The target was tubulin-specific chaperone A from Ceratobasidiaceae.

Target sequence: MSQTDIDNVRRQIKIKTGSAKRLWKEHNMYRQEALQLKAKLDKLVADGADEYDIKNAKKILDEGEKMIPDSENRLAKAIIELRELVVYARTVPAFENDPDFLAAETQLEEANV

Starting minibinder sequence: MSRLEARFEALREEYGDLFEELLEEVKGLSLEDARAVLKKWLGDDPDEQEMKEAILEYMKENQ

This is the structural model for those sequences.
């Protein structure tokens, strides 16, 4: 493998690792937001809030919950692409202690879905 | 901090030095030529367009 090929693979690793990290954070954020929206709805119901306020909170929760499967699907695609790249790079001695390769392995471990 | 600078800080957190690496590769090019170089690396994947747009916006503001 030429140095140019190694450099190209390293850049692709950086790109796919960053994308996976971003989508992982986004997916976690949507999950946490849905939990907060559910808690807000449950409090309104427990407090005997107006029907309009409860209906609105349910609508907001439903919208937030739809983001979870969408972000999960985008993350899963990004993980598949990153894993394929990492599996290939693992066979290449130049990457053994490469910091970008190691960061990619860490991201796959954190984002194991 | 400007909106553009905040955007770059977020990108550095996730992509490390890739932003600076791509920016160095495209500096001095026309926006058309820069767009072609960025498409080569970042493709058309919607989840990777943020980096491309941030670099092009930076070039517009600093040229």
């Amino acid at each position: 493998m030429s140095q140019t090929d190694i450099d190209n693979v390293r850049r692709q690793i950086k790109i796919k690792t960053g994308s996976a990290k971003r989508l992982w954070k986004e997916h976690n954020m949507y999950r946490q937001e849905a939990l907060q929206l559910k808690a807000k709805l449950d409090k309104l119901v427990a407090d005997g809030a107006d029907e309009y306020d409860i209906k609105n909170a349910k609508k907001i929760l439903d919208e937030g919950e739809k983001m979870i499967p969408d972000s999960e699907n985008r993350l899963a695609k990004a993980i598949i692409e990153l894993r394929e790249l990492v599996v290939y790079a693992r066979t290449v001695p130049a990457f053994e202690n490469d910091p970008d390769f190691l960061a990619a392995e860490t991201q796959l471990e954190e984002a194991n879905v | 901090m400007s909106r553009l600078e905040a955007r770059f800080e977020a990108l550095r957190e996730e992509y490390g030095d890739l932003f600076e690496e791509l920016l160095e590769e495209v500096k001095g090019l026309s926006l058309e030529d820069a767009r072609a170089v960025l498409k080569k690396w970042l493709g058309d994947d919607p989840d990777e367009q943020e980096m491309k747009e941030a670099i092009l916006e930076y070039m517009k503001e600093n040229q």

Nothing was measured in the laboratory; all structures and effects on binding were computed.

The first step put valine in place of Met59, a residue of binder helix 4 with no lasting contact with the target. Predicted affinity fell sharply, and the starting design remained the template for further mutation. The variant could not be placed reliably on the target. Contacts did not explain the loss, although a β-branched valine may have disturbed the binder's own helix or packing.

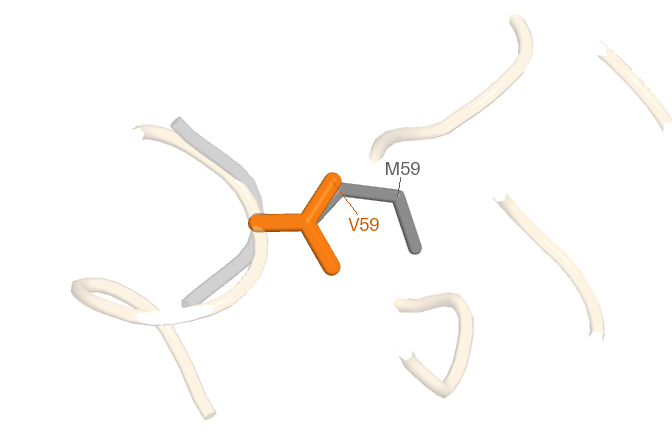
Valine (orange) in place of binder Met59 (gray), with no target residue (blue in the close-ups) near enough to be drawn. Each close-up shows one of several predicted models, with close polar atoms joined by dashes; only those that persist from model to model count as bonds in the text.

The next step put alanine in place of Asp47 and leucine in place of Glu48, both in helix 4. Asp47 had lain against target Leu23 and Arg74, forming a salt bridge with the latter, while Glu48 had paired with target Lys16 and hydrogen-bonded to target Ser19. The variant came out far behind in the prediction, with no dependable binding mode. Removing neighboring carboxylates from beside basic target residues was a plausible cause, but this step did not separate the two mutations.

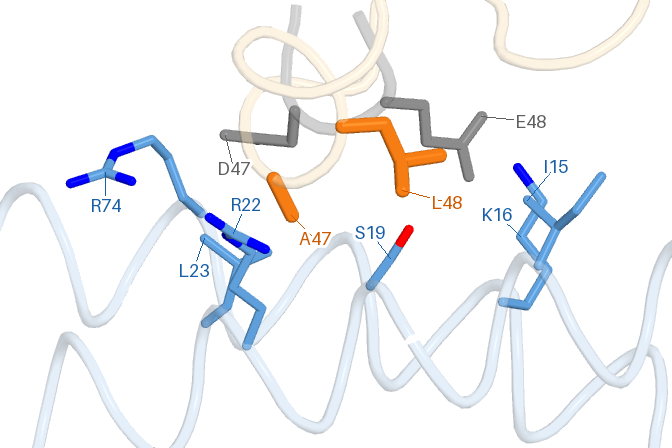
Alanine in place of binder Asp47 and leucine in place of Glu48, with target Lys16, Ser19, Leu23 and Arg74.

Asparagine was then tried in place of Trp41, whose ring extended from helix 3 onto target Asn8, Arg11 and Ile15. A large fall in predicted affinity followed, and the geometry of the complex became uncertain. A small polar amide probably could not cover the isoleucine and the aliphatic stem of the arginine as the broad indole had.

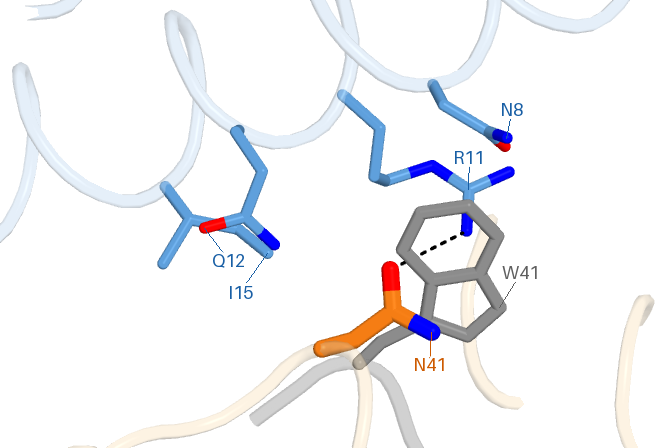
Asparagine in place of binder Trp41, with target Asn8, Arg11, Gln12 and Ile15.

Glutamate in place of Trp41 was combined with arginine in place of Asp45. The tryptophan had covered target Asn8, Arg11 and Ile15, and the aspartate, in a loop, had sat near the like charge of target Glu81. The pair came out far behind the template in the prediction, and no convincing complex emerged. Both mutations looked electrostatically reasonable, so one reading was that charge matching could not make up for lost aromatic packing.

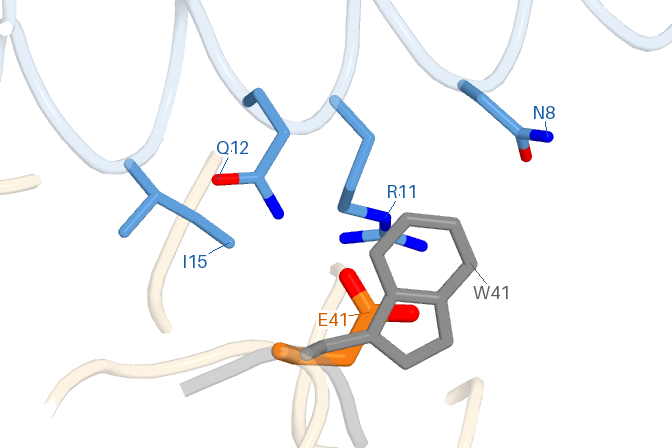
Glutamate in place of binder Trp41, beside target Asn8, Arg11, Gln12 and Ile15.

Helix 2 next received glycine in place of Leu18 and glutamine in place of Glu25. Leu18 had rested against target Arg11 and Ile15, and Glu25 had formed a salt bridge with that arginine. Predicted affinity dropped steeply, leaving the binder without a well-defined position. Glycine removed a nonpolar side chain and may have loosened the helix, while glutamine removed a charge; either could have contributed.

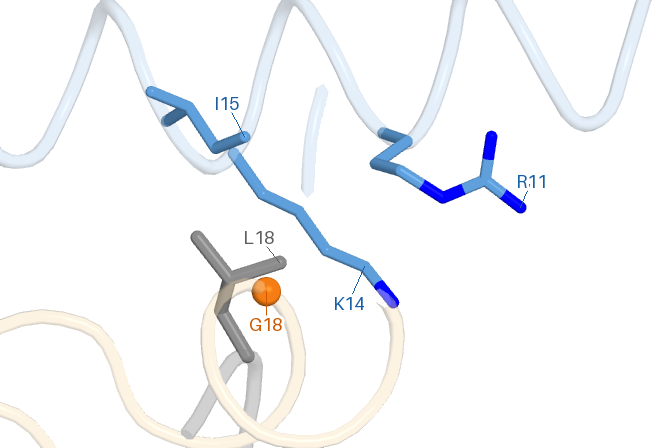
Glycine in place of binder Leu18, with target Arg11, Lys14 and Ile15.

The following step put asparagine in place of Tyr15 and tryptophan in place of Glu25. From helix 1, Tyr15 had covered target Ile15 and Gly18 and hydrogen-bonded to target Ser19; Glu25 had paired with target Arg11. In the prediction this variant fell far behind, and its contacts could not be assigned with confidence. Asparagine was probably too small to fill the space over the target glycine, though the loss of the acid at position 25 could also have accounted for the result.

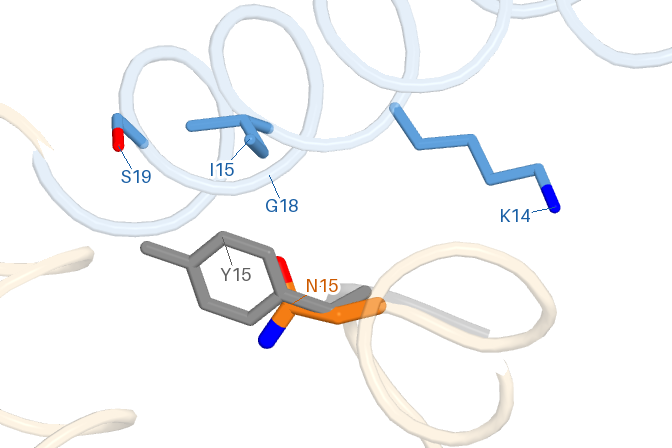
Asparagine in place of binder Tyr15, overlaid on the template's pose, with target Lys14, Ile15, Gly18 and Ser19.

Aspartate was introduced in place of Glu14, a helix 1 residue that had leaned on target Arg22 and formed a salt bridge with target Lys25. Predicted affinity rose, and the variant became the template. Asp14 lay against target Lys21 and Arg22 and formed salt bridges with both, as well as with Lys25. Binder Tyr15 and Asp47 also came against target Arg22, and binder Glu48 against target Ser19, while Asp47 gave up its contact with target Leu23 and its salt bridge with target Arg74. Shortening the side chain by a methylene apparently set the same charge more centrally in the basic cluster.

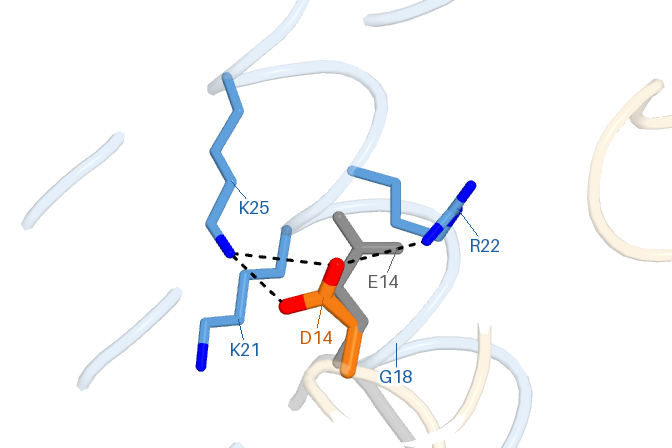
Aspartate in place of binder Glu14, with target Gly18, Lys21, Arg22 and Lys25.

Alanine in place of Asp47 was then tested alone. In the new template, this aspartate had rested on target Arg22 and paired with its charge. Predicted affinity was essentially unchanged, and the mutation was not kept. Ala47 fitted against target Ser19 and Arg22, and binder Pro46 met target Arg74. However, binder Asp45 and Glu48 now lay near the like charge of target Glu81, and binder Asp14 lost its salt bridge with target Lys21. The charge at position 47 thus seemed dispensable, which pointed to the Glu48 mutation as the likelier problem in the second step.

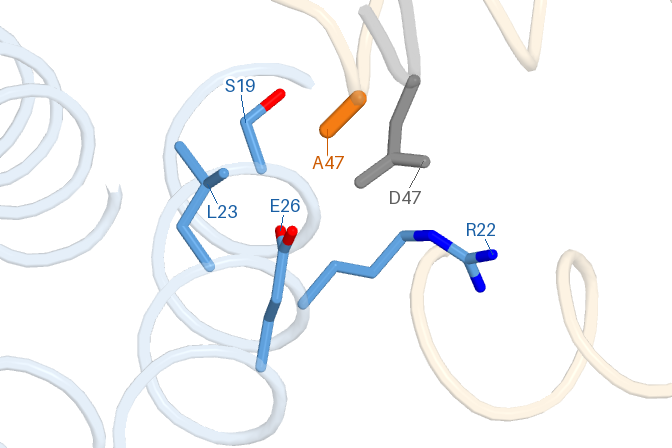
Alanine in place of binder Asp47, with target Ser19, Arg22, Leu23 and Glu26.

Lysine in place of Glu25 reversed the charge of a helix 2 residue that had formed a salt bridge with target Arg11. This mutation alone put the design far behind in the prediction, with no trustworthy bound arrangement. Attraction to the arginine had presumably turned into repulsion.

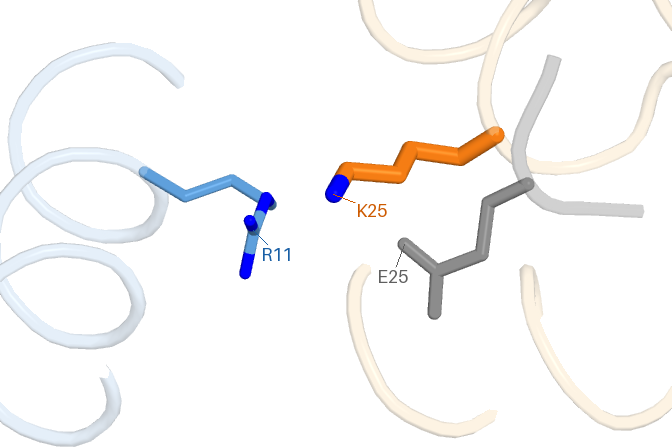
Lysine in place of binder Glu25, with target Arg11.

Glutamine in place of Asp14 came together with phenylalanine in place of Leu18. Asp14 had engaged target Lys21, Arg22 and Lys25, and Leu18 had touched target Ile15. Predicted affinity fell by a wide margin, and no clear interface was obtained. The neutral amide could not form salt bridges, and the ring may have been too bulky for its site, but their shares of the loss were unresolved.

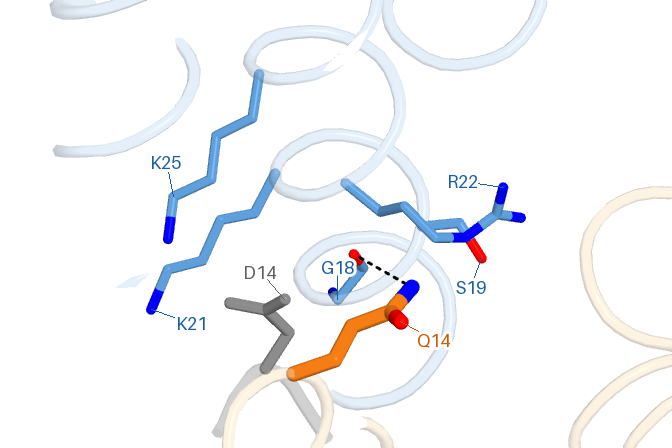
Glutamine in place of binder Asp14, with target Gly18, Ser19, Lys21, Arg22 and Lys25.

Another step put valine in place of Leu18, which had touched target Ile15, and methionine in place of Leu29, a loop residue without persistent target contact. The variant came out ahead in the prediction, and both mutations entered the template. Val18 nestled among target Arg11, Lys14 and Ile15, whereas Met29 stayed out of the interface. Binder Glu13 gained a backbone hydrogen bond with target Lys21, while binder Asp14 lost its salt bridge to that lysine and binder Glu21 its packing against target Arg11. The contacts suggested that compact valine suited this site, although an indirect effect of the methionine was not excluded.

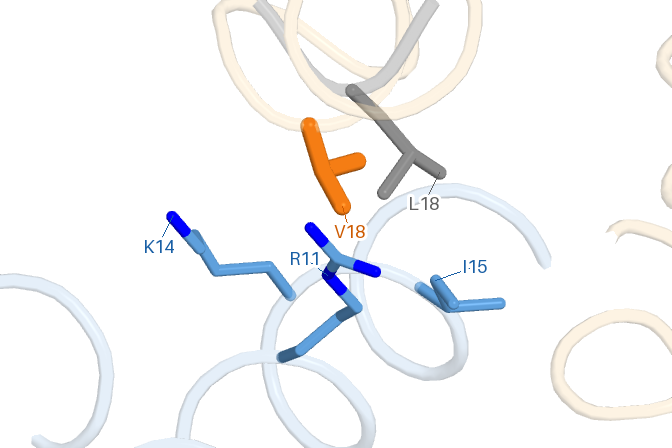
Valine in place of binder Leu18, with target Arg11, Lys14 and Ile15.

Aspartate in place of Val18 was paired with tyrosine in place of Glu25. The valine had contacted target Arg11, Lys14 and Ile15, and the glutamate had paired with the same arginine. Predicted affinity fell heavily, and the binder's placement was unreliable. Despite the basic residues nearby, burying a carboxylate against the isoleucine was probably costly, and tyrosine could not preserve the salt bridge.

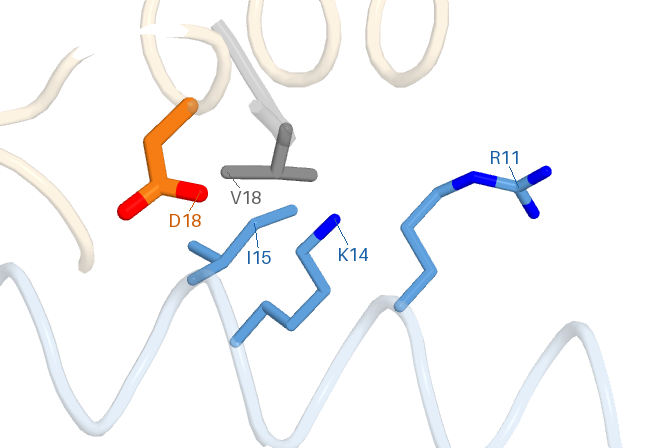
Aspartate in place of binder Val18, with target Arg11, Lys14 and Ile15.

Next came serine in place of Asp14 and leucine in place of Glu50. Asp14 had formed salt bridges with target Arg22 and Lys25, while Glu50, in helix 4, had only grazed that arginine. The design came out behind the template in the prediction. Ser14 touched target Gly18 and Arg22 without any charge pairing, and Leu50 made no sustained target contact. Binder Glu13 lost its hydrogen bond with target Lys21, and binder Tyr15 and Val18 drew away from target Arg22 and Arg11, respectively. Less negative charge facing the basic cluster was the likely explanation.

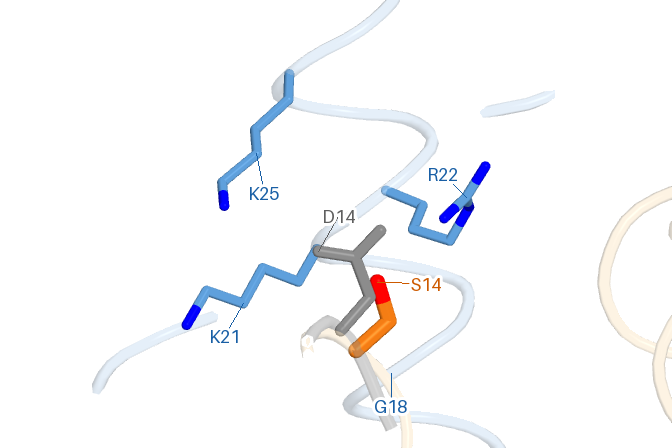
Serine in place of binder Asp14, with target Gly18, Lys21, Arg22 and Lys25.

Aspartate in place of Leu11 accompanied serine in place of Glu48. Leu11, in helix 1, had just brushed target Arg22. Glu48 had lain along target Ile15, Lys16 and Ser19, with a salt bridge to the lysine and a hydrogen bond to the serine, albeit near target Glu81. Predicted affinity fell. Asp11 formed a salt bridge with target Arg22, but binder Asp47 lost its hold on that residue, Ser48 made no stable target contact, and binder Val18 slipped off target Arg11. The new ion pair seemed merely to replace an existing one, leaving the loss of Glu48's contacts uncompensated.

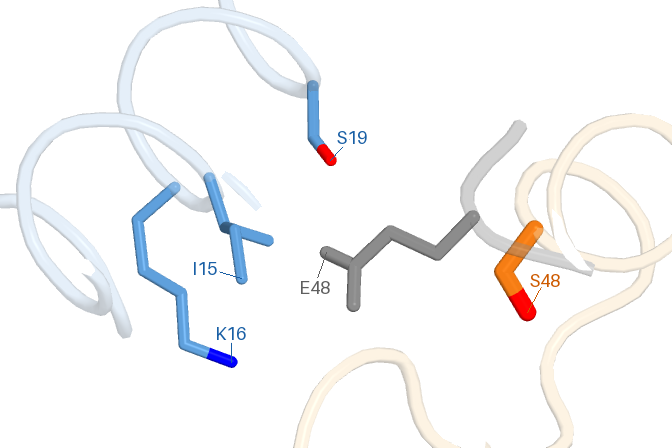
Serine in place of binder Glu48, with target Ile15, Lys16 and Ser19.

Histidine was tried in place of Glu13, a helix 1 residue that had made a backbone hydrogen bond with target Lys21. The prediction put the variant about level with the template, which was retained. His13 only skimmed target Lys25, while salt bridges appeared from binder Asp45 and Asp47 to target Arg74 and from binder Glu50 to target Arg22. Either the side chain at position 13 mattered little, or these distant gains offset a local loss.

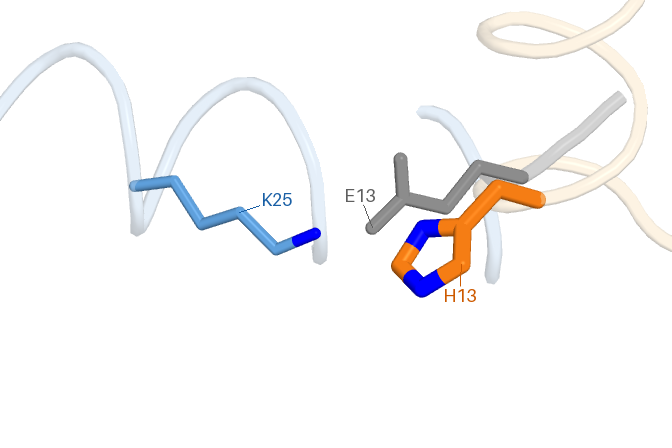
Histidine in place of binder Glu13, with target Lys25.

Tyrosine was then put in place of both Val18 and Trp41. Val18 had contacted target Arg11, Lys14 and Ile15, and Trp41 had spanned target Asn8, Arg11, Gln12 and Ile15. The fall in predicted affinity was large. Tyr18 touched target Lys14 and Ile15, and Tyr41 kept most of the tryptophan's packing partners while hydrogen-bonding to target Asn8 and Arg11. Binder Leu22 reached target Ile15, and binder Asp45 and Asp47 paired with target Arg74. However, the salt bridges from binder Asp17 to target Lys14 and from binder Glu21 to target Arg11 disappeared. A ring at position 18 may have crowded out these pairs, and the smaller ring at 41 may have buried less surface.

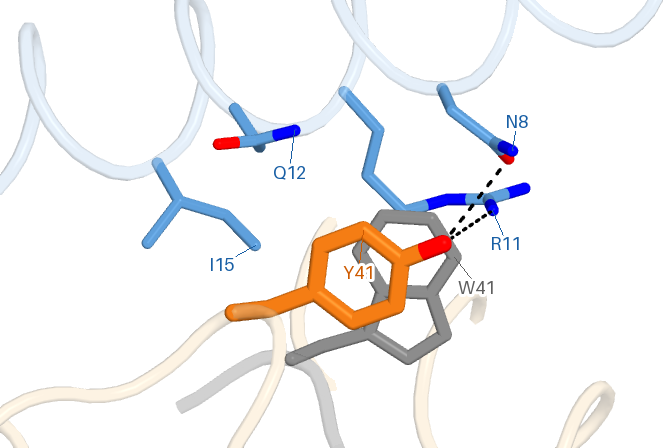
Tyrosine in place of binder Trp41, with target Asn8, Arg11, Gln12 and Ile15.

Serine in place of Ala10 was combined with alanine in place of Asp47. Ala10, in helix 1, had made only glancing contact with target Arg22; Asp47 had formed a salt bridge with that arginine but lay near the like charge of target Glu26. Predicted affinity rose, and both mutations were carried forward. Ser10 engaged target Arg22 through side-chain and backbone hydrogen bonding, and Ala47 settled against target Ser19, Arg22 and Leu23. The arginine also gained packing from binder Leu11 and a salt bridge from binder Glu50, though it parted from binder Tyr15. Since alanine alone had been neutral on an earlier template, the gain plausibly came from the serine or from the combination.

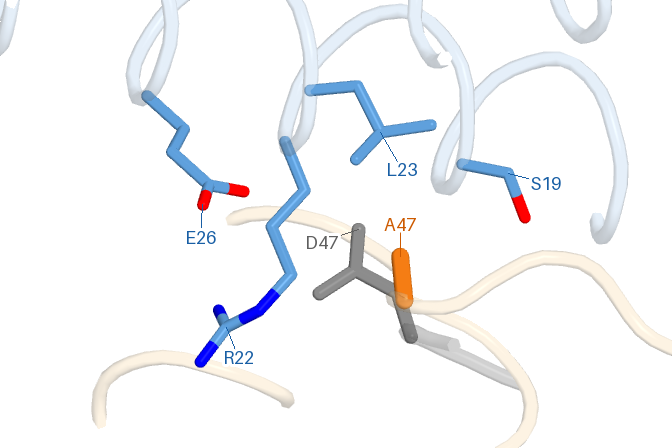
Alanine in place of binder Asp47, beside target Ser19, Arg22, Leu23 and Glu26.

Phenylalanine in place of Tyr15 was tested with glutamate in place of Lys60. Tyr15 had covered target Ile15, Gly18 and Ser19 and hydrogen-bonded to the serine, whereas Lys60, in helix 4, had no regular target partner. Predicted affinity hardly moved, and the template stood. Phe15 kept the packing without the hydrogen bond, and target Ser19 also exchanged its hydrogen bond with binder Glu48 for one with binder Asp45. The ring therefore appeared to matter more than its hydroxyl.

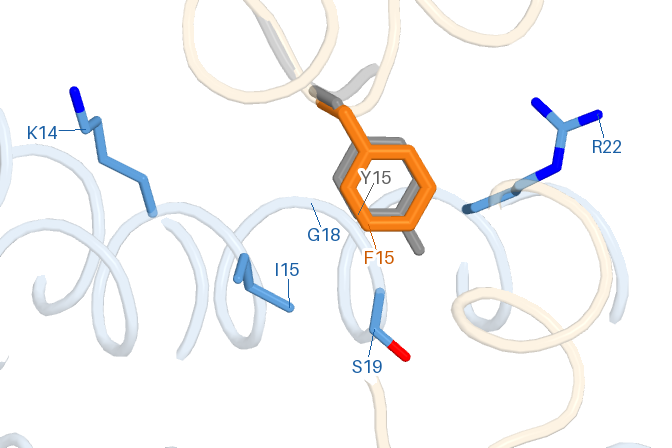
Phenylalanine in place of binder Tyr15, with target Lys14, Ile15, Gly18, Ser19 and Arg22.

The best design overall carried Ser10, Asp14, Val18, Met29 and Ala47. It came out far ahead of the starting design in the prediction, and its interface was modelled with confidence.

Final minibinder sequence: MSRLEARFESLREDYGDVFEELLEEVKGMSLEDARAVLKKWLGDDPAEQEMKEAILEYMKENQ

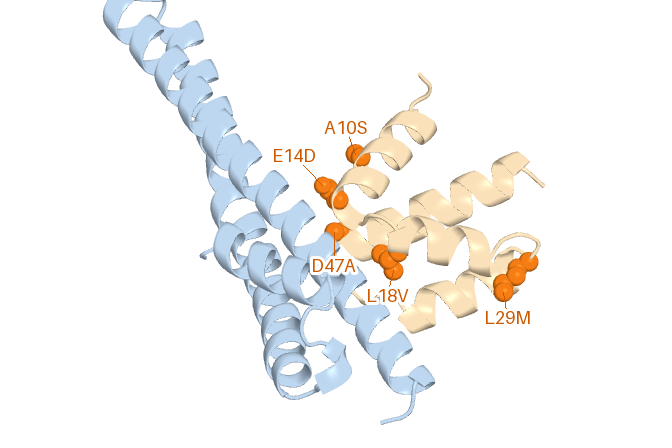
The whole final complex, with the target in pale blue, the binder in pale orange and the side chains that differ from the start as orange spheres.

Taken together, the predictions favored a binder that surrounded target Ile15 with nonpolar side chains and met the flanking lysines and arginines with acids. The nonpolar center comprised tryptophan at binder position 41, an aromatic ring at 15, where tyrosine and phenylalanine both served, and a modest aliphatic residue at 18, valine in the best design. On one flank, binder Asp17, Glu21 and Glu25 faced target Arg11 and Lys14. On the other, aspartate was preferred to glutamate at binder position 14, opposite target Arg22 and Lys25, with binder Ser10 and Glu50 also engaging the arginine. Binder Glu48 supplied an acid for target Lys16 and Ser19, whereas alanine sufficed at position 47.

The predictions disfavored a small polar residue at binder position 41, a positive charge at 25, and valine at 59, even though that position lay outside the interface. Designs that lacked the acid at 14 or 48, had asparagine at 15, or carried glycine, aspartate or an aromatic ring at 18 also came out behind, although each of those mutations was seen only alongside another.